# Fitting a nanobody to a UBP-type domain

The site considered here, on a UBP-type domain-containing protein, poses a problem of mixed chemistry. Its loops and short strands place aromatic side chains beside charged residues and exposed backbone, so a binder must cover nonpolar surface without stranding polar groups. All structures and binding effects described below come from computation and await experimental testing.

Target sequence: MPQTACTHTDQIETVEPSAKGCEECLKMGDTWIHLRLCRSCGHVGCCDSSKNKHASKHFGQTNHPIVQSFEPGEDWLWCYIDNTYVEA

Starting nanobody: EVQLVESGGGVVQPGGSLRLSCAASGFTSDLYSMYWYRQAAGIERELIAAIWWNDVTLYVDSVKGRFTISRDNSENTMYLQMNSLRAEDTGLYYCATYRYLGPDGVEFYWGQGTLVTVSS

Predicted structure:
């Protein structure tokens, strides 16, 4: 069976990162492992390997479907709704 | 393979200073994030400071204003300058880093630790 393609790429916008690190972690004084950039609004949050998982929480709060790696040398996109990598 | 070696620990009186080093090798990139942890006898290892690949830093409240983390990218070495040392700073100090294994995984690397003893 072919895998389902993502149908949410129309929600990818040109965005500015909201912070230089995980926005919520910076405010609370906690650490992150890797950063994710919300491609709907520019929220910068921490990955699911991080203690606080702020990028996934941001998805839960906003339903913004597409996140991009915000690590040097990485540009992959992930869709939280379809649970798949995305080609932009 | 990533390897981390701490050095610079020792015995110092209260109010004294030490500078710890963490030499890193085996990275395929010079952009990496690093952490200092400490472990006192009988308690769990605790984070004390972090520096990320983009030079953002973070300190826990108990060391703010006394400890400074820094990095020399040309030598792949991280430093922890510890001033105004107190007895409660005594412990084994570890540096740590991670390698990204994809969206679902990381691999953590730890040094063997360097002992700091603050006693009068």
């Amino acid at each position: 069976m072919p895998q389902t393609a993502c149908t949410h790429t129309d929600q990818i916008e040109t965005v500015e990162p909201s912070a230089k690190g995980c926005e919520e972690c910076l405010k609370m004084g906690d650490t992150w492992i890797h950063l994710r950039l919300c491609r709907s609004c520019g929220h910068v949050g921490c990955c699911d390997s991080s203690k606080n998982k702020h990028a996934s929480k941001h998805f839960g709060q906003t339903n913004h479907p597409i996140v991009q790696s915000f690590e040097p040398g990485e540009d992959w996109l992930w869709c939280y709704i379809d649970n798949t990598y995305v080609e932009a | 393979e990533v390897q981390l070696v701490e050095s610079g620990g020792g015995v110092v009186q209260p109010g004294g200073s030490l500078r710890l080093s963490c030499a890193a090798s085996g990275f395929t990139s010079d952009l990496y994030s690093m952490y200092w942890y400490r472990q006192a006898a009988g308690i769990e290892r605790e984070l004390i400071a972090a520096i990320w690949w983009n030079d953002v830093t973070l300190y826990v409240d108990s060391v703010k204003g006394r400890f400074t983390i820094s990095r020399d990218n040309s030598e792949n070495t991280m430093y922890l300058q510890m001033n105004s040392l107190r007895a409660e700073d005594t412990g084994l100090y570890y540096c740590a880093t991670y390698r990204y294994l994809g969206p679902d995984g990381v691999e953590f690397y730890w040094g063997q630790g360097t002992l700091v003893t603050v006693s009068s």

Residues are numbered sequentially along each chain, not by an antibody scheme. Each mutant derives from the working design, the best so far, and is compared with it. Replacements are always in the nanobody.

## CDR2 and CDR3 along the target loops

The first mutant changes Trp52 to Val and Trp53 to Phe in CDR2. Trp52 lies against target Thr31 and Trp32, hydrogen-bonding to the latter's backbone, while Trp53 bonds to target Glu71 and covers Pro72. The predicted effect is a large reduction in binding. No reliable pose emerges, perhaps because both indoles, with their surface and donor groups, disappear together.

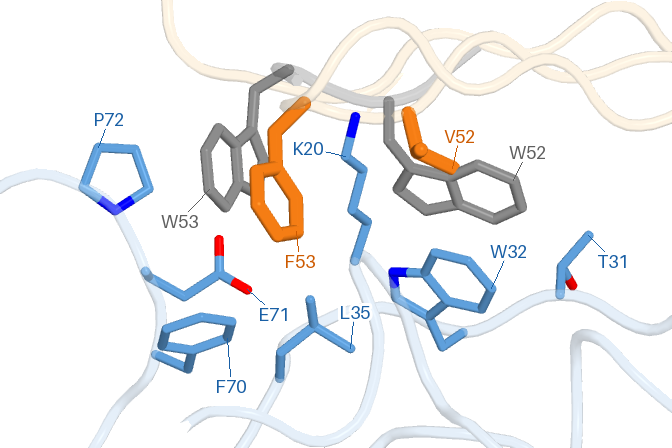
Trp52 to Val and Trp53 to Phe are overlaid on the earlier pose near target Trp32 and Glu71, with old side chains gray, new ones orange and target residues blue. The close-ups each come from a single predicted structure, whose polar contacts are dashed; only those that persist from model to model count as bonds in the text.

The next combines Ser33 to Asp in CDR1 with Tyr98 to Val and Pro103 to Tyr in CDR3. Ser33 has no stable partner, Tyr98 touches target Ile33 and His34 and bonds to the Ile33 backbone, and Pro103 meets target Trp76 and Tyr85. These replacements sharply lower predicted affinity. The binding mode is unresolved, though losing Tyr98's contacts may contribute.

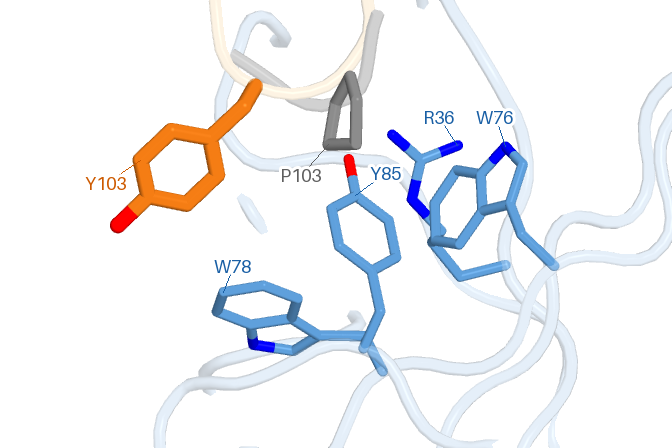
Pro103 to Tyr is overlaid on the earlier pose beside target Trp76, Trp78 and Tyr85.

Tyr98 to Ile and Pro103 to Tyr alter the same contacts, now alongside Glu107 to Arg at a CDR3 position without a steady partner. The set is best read as a heavy loss for modelled binding. Without a dependable pose, the cause cannot be assigned.

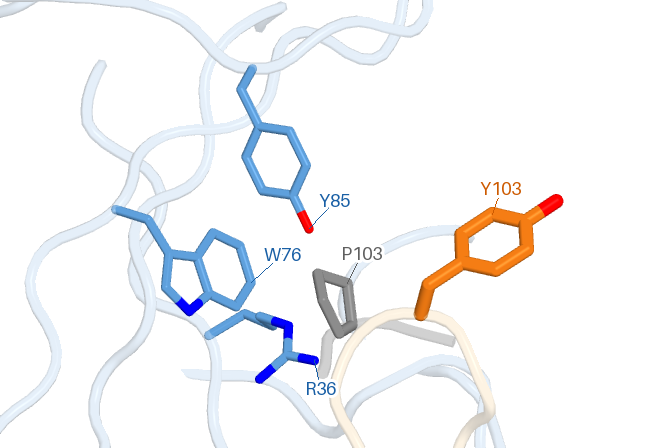
Pro103 to Tyr is superimposed on the earlier pose near target Arg36, Trp76 and Tyr85.

Another mutant carries Trp53 to Tyr, Tyr98 to Phe and Pro103 to Gly, at contacts with target Glu71, Ile33 and Trp76 respectively. This sequence is predicted to bind far more loosely, so the starting nanobody remains the working design. Placement is uncertain, but Phe98 lacks the hydroxyl that presumably bonded to the target backbone.

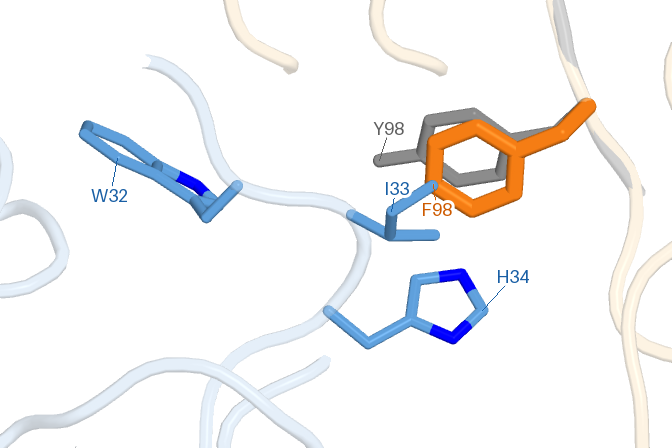
Tyr98 to Phe is overlaid on the earlier pose beside target Trp32, Ile33 and His34.

## Around target Trp32 and Ile33

Trp52 to Tyr and Tyr98 to Asp are next joined by Val56 to Ile, where the CDR2 valine touches target Lys20 and Trp32. Judged against the working design, the predicted effect is an improvement, and all three are carried forward.

Tyr52 retains the bond to the target Trp32 backbone, Ile56 keeps the valine's partners, and Asp98 hydrogen-bonds to target His34. Elsewhere, binder Leu58 gains target Thr31 and Trp32, and framework Lys64 bonds to the target Gly29 backbone, although binder Tyr35 loses its bond to Trp32. A carboxylate plausibly suits the histidine better than the nonpolar residues tried at 98, but its contribution is not isolated.

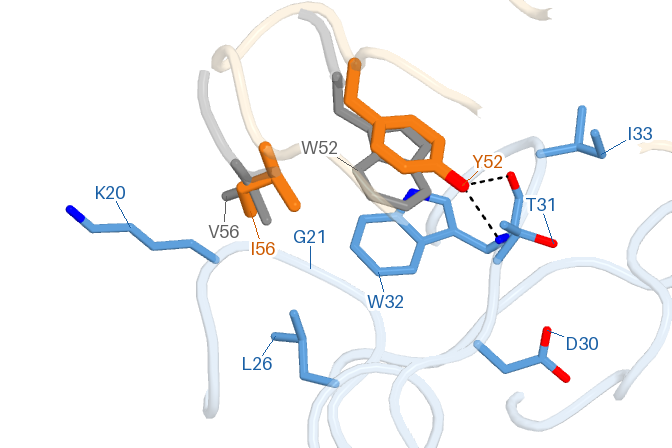
Trp52 to Tyr and Val56 to Ile appear with target Lys20, Thr31 and Trp32.

Leu31 to Tyr changes a CDR1 contact with target Pro72, while Tyr52 to Phe removes a hydroxyl beside target Trp32. Together they greatly lower computed affinity, leaving no trustworthy pose. Crowding at Pro72 or an aromatic ring without a donor at 52 could be responsible.

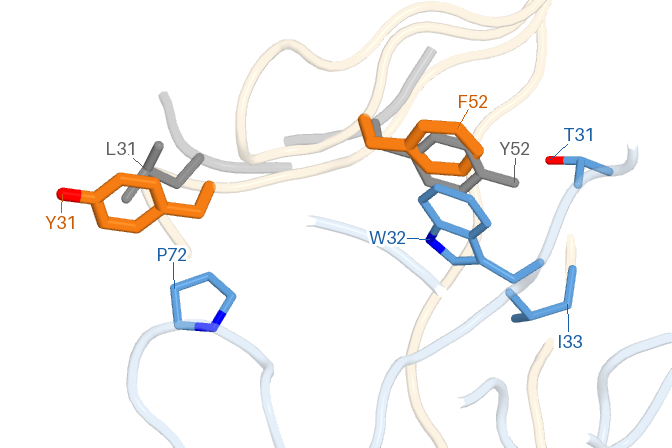
Leu31 to Tyr and Tyr52 to Phe are shown with target Trp32 and Pro72.

Tyr35 to Phe in CDR1 and Tyr52 to Ile replace residues that touch target Ile33 and Trp32 respectively and bond to their backbones. The pair amounts to a predicted gain and enters the working design. Both positions keep their packing without the hydrogen bonds, while binder Leu58 loses target Gly29 and binder Tyr100 loses target Trp76. These contacts do not explain the gain, though they suggest that the bonds are dispensable.

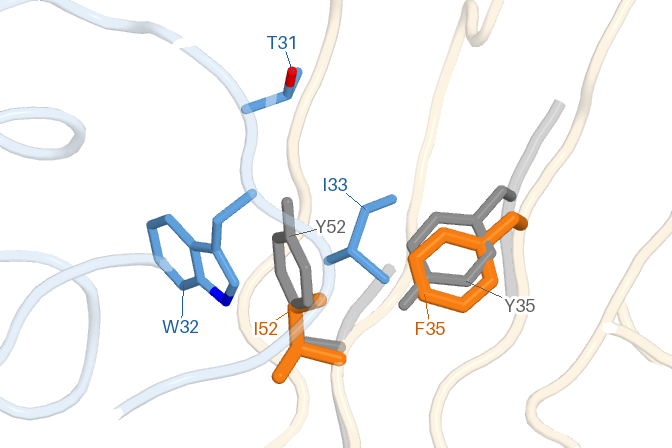
Tyr35 to Phe and Tyr52 to Ile are drawn with target Thr31, Trp32 and Ile33.

Phe35 to Leu, Ile52 to Thr and Ile56 to Trp reshape the surface covering target Ile33, Trp32 and Lys20. The resulting sequence is expected to bind much more weakly and cannot be placed reliably. Reduced nonpolar surface at 35 and 52, or excess bulk at 56, may spoil the fit.

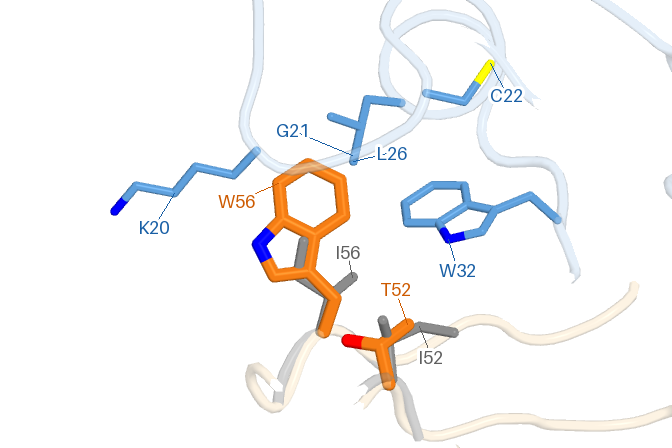
Ile52 to Thr and Ile56 to Trp are overlaid on the earlier pose near target Lys20 and Trp32.

## The CDR3 glycines and the CDR2 flank

Ile52 to Phe, against target Trp32, accompanies Gly102 to Ala and Gly105 to Ser in CDR3. Gly102 only grazes target Arg36 and Tyr85, as Gly105 does Ser49. The computed effect on binding is a large reduction, with no settled pose. The loop may need conformations that favor glycine, although Phe52 also appeared in an earlier loss.

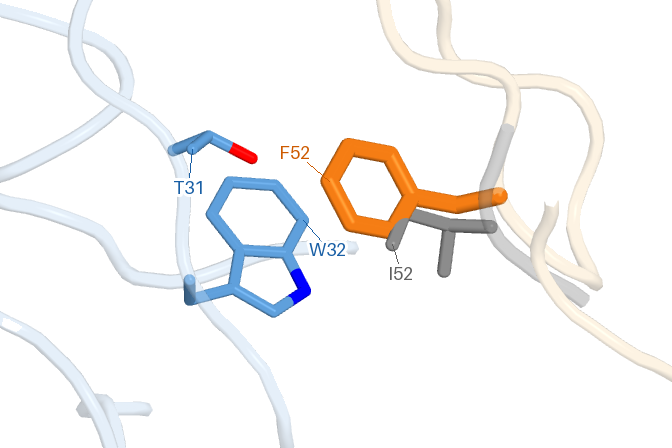
Ile52 to Phe is shown beside target Thr31 and Trp32.

Ile52 to Leu and Gly105 to His revisit those sites together with Pro103 to Tyr, where the proline now contacts target Trp76, Trp78 and Tyr85. The combination lowers predicted affinity steeply. Its contacts are undetermined, leaving leucine's different branching and the lost glycine as possible causes.

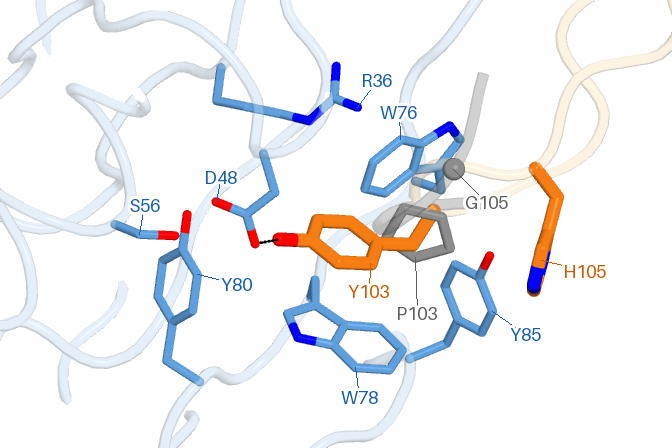
Pro103 to Tyr and Gly105 to His appear with target Asp48, Trp76, Trp78 and Tyr85.

Phe35 to Leu and Gly102 to Ala recur with Leu58 to Asp, which replaces a CDR2 residue resting on target Thr31 and Trp32. This counts as a severe loss for modelled binding. No convincing pose results, and a charge beside the target indole may be costly to desolvate.

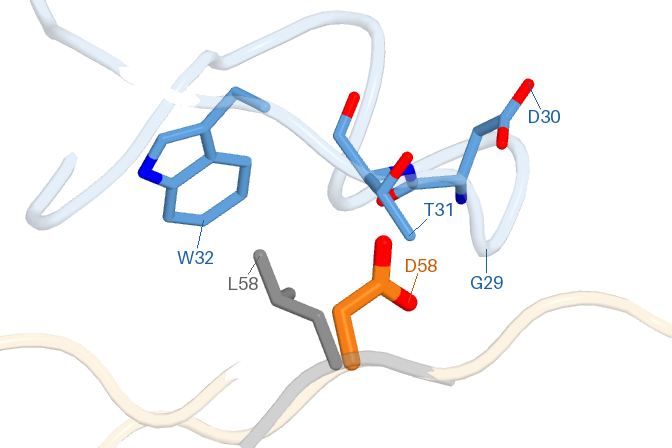
Leu58 to Asp is overlaid on the earlier pose near target Asp30, Thr31 and Trp32.

Leu58 to Val and Gly105 to Arg are combined with Tyr59 to His, at a CDR2 position that skims target Gly29 and Thr31. The sequence is predicted to bind far less tightly, and the working design stands. Its geometry is uncertain, but valine may lack leucine's reach, and a glycine is again removed.

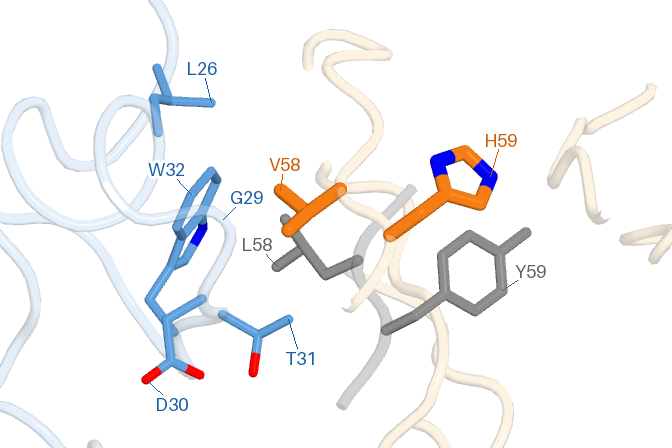
Leu58 to Val and Tyr59 to His are drawn with target Gly29, Thr31 and Trp32.

## Target Arg36 and the aromatic patch

Phe35 to Tyr, Tyr100 to Asp and Pro103 to Tyr come next. Phe35 touches target Ile33, Tyr100 in CDR3 now lacks a persistent contact, and Pro103 sits on the target's aromatic patch around Trp76. The predicted effect is an improvement, and all three replacements are retained.

Tyr35 still meets Ile33. Asp100 forms a salt bridge with target Arg36 and touches His34 and the similarly charged Glu74, while binder Asp98 is no longer close to target Glu71. Tyr103 spreads across target Trp76, Trp78, Tyr80 and Tyr85, and its backbone bonds to Tyr85. Charge pairing and broader aromatic packing may both help. Since Tyr103 also occurred in three heavy losses, its value probably depends on the accompanying residues.

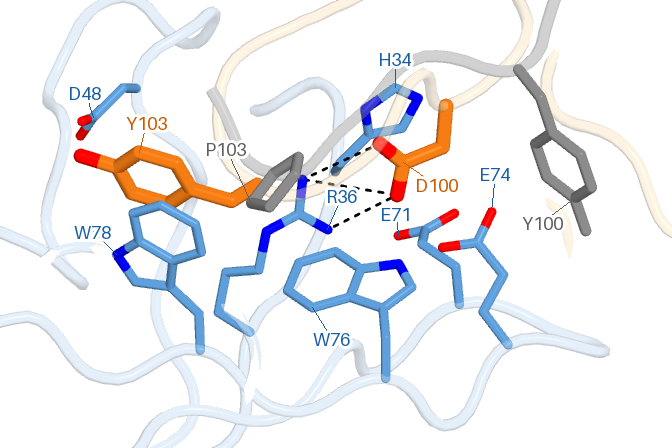
Tyr100 to Asp and Pro103 to Tyr appear with target Arg36, Glu74, Trp76 and Trp78.

Asn54 to Asp alters a CDR2 residue bonded to the target Lys20 backbone, and Asp100 to Tyr replaces the partner of target Arg36. The pair greatly lowers expected affinity. No pose is well supported, but Asp54 lacks the amide donor and Tyr100 cannot form a salt bridge, so either could matter.

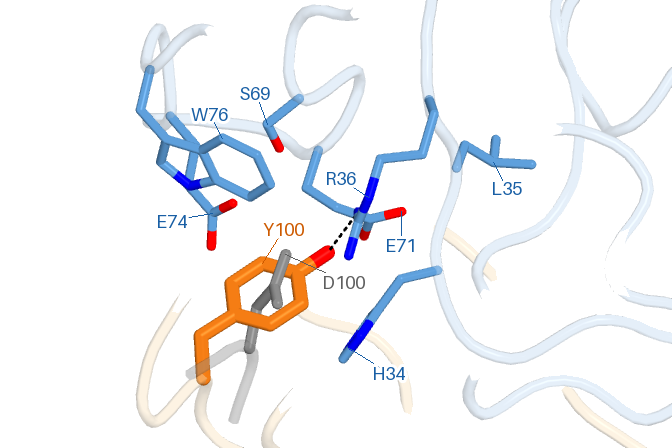
Asp100 to Tyr is shown among target His34, Arg36 and Glu74.

Leu31 to Asn, Gly102 to Val and Tyr103 to Phe act respectively on packing with target Pro72, a backbone bond to target Arg36, and the aromatic patch. They represent a large predicted loss. Asn31 still touches Pro72, and Phe103 keeps the patch and takes over the Arg36 bond, while Val102 merely brushes target Tyr85. Binder Tyr35 and Val106 gain contacts with target Ile33, but binder Asp104 approaches target Asp48. A shifted loop with added repulsion is one possible explanation.

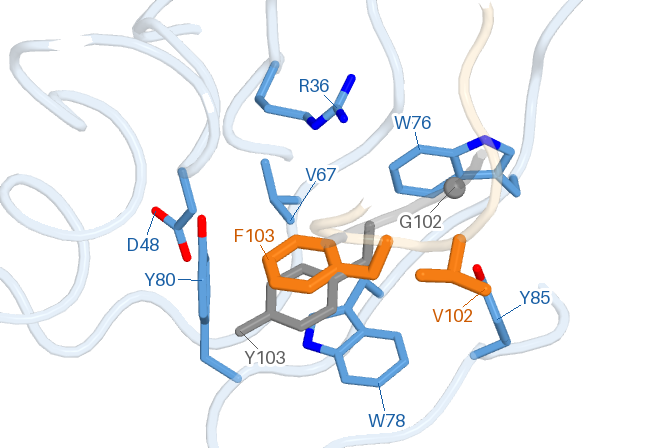
Gly102 to Val and Tyr103 to Phe are drawn with target Arg36, Asp48, Trp76 and Tyr85.

Ile52 to Trp, Asp98 to Val and Asp100 to Tyr replace the partners of target Trp32, His34 and Arg36. This sequence is computed to bind much more loosely. Trp52 regains its bond to the Trp32 backbone, Val98 touches target Ile33, and Tyr100 bonds to target Glu71 and the Ile33 backbone. These additions apparently cannot offset losing the salt bridge, the His34 hydrogen bond and the contacts of binder Leu58 and Lys64.

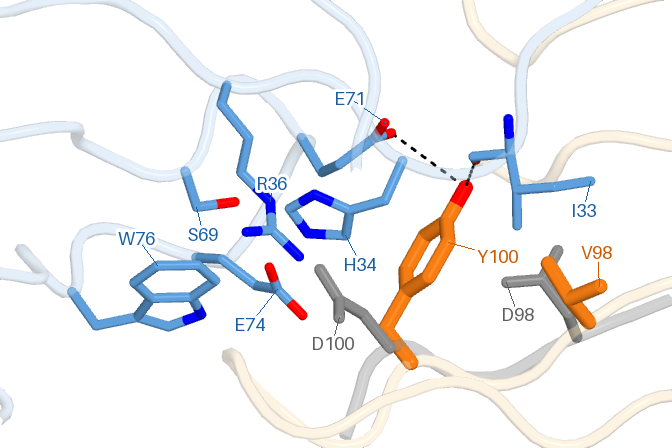
Asp98 to Val and Asp100 to Tyr appear with target Ile33, His34, Arg36 and Glu71.

## The assembled interface

The best design is the mutant that introduced Asp100, and its predicted binding is far better than that of the start. Its net replacements are Trp52 to Ile, Val56 to Ile, Tyr98 to Asp, Tyr100 to Asp and Pro103 to Tyr, and its interface is modelled with confidence.

Final sequence: EVQLVESGGGVVQPGGSLRLSCAASGFTSDLYSMYWYRQAAGIERELIAAIIWNDITLYVDSVKGRFTISRDNSENTMYLQMNSLRAEDTGLYYCATDRDLGYDGVEFYWGQGTLVTVSS

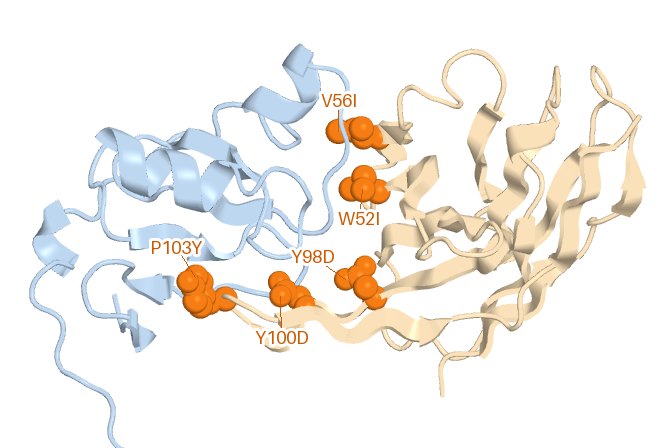
The final complex shows the target in pale blue and the binder in pale orange, with side chains that differ from the start as orange spheres.

The predictions favor a binder that surrounds target Trp32 with aliphatic side chains, namely Ile52, Ile56 and Leu58, and sets Tyr or Phe at 35 against target Ile33. They favor short acidic residues at 98 and 100, facing target His34 and Arg36, and in that setting Tyr103 across the aromatic patch. Binder Leu31, Trp53 and Asn54 maintain the contacts with target Pro72, Glu71 and Lys20.

Because no replacement is tested alone, the cautions apply to combinations. Predicted binding falls in every mutant that replaces Gly102, Gly105, Trp53 or Leu58, places leucine at 35 or a nonpolar residue at 98, or returns Asp100 to tyrosine. The calculations thus favor keeping the CDR3 glycines and matching shape and charge locally over simply adding bulk or hydrogen bonds.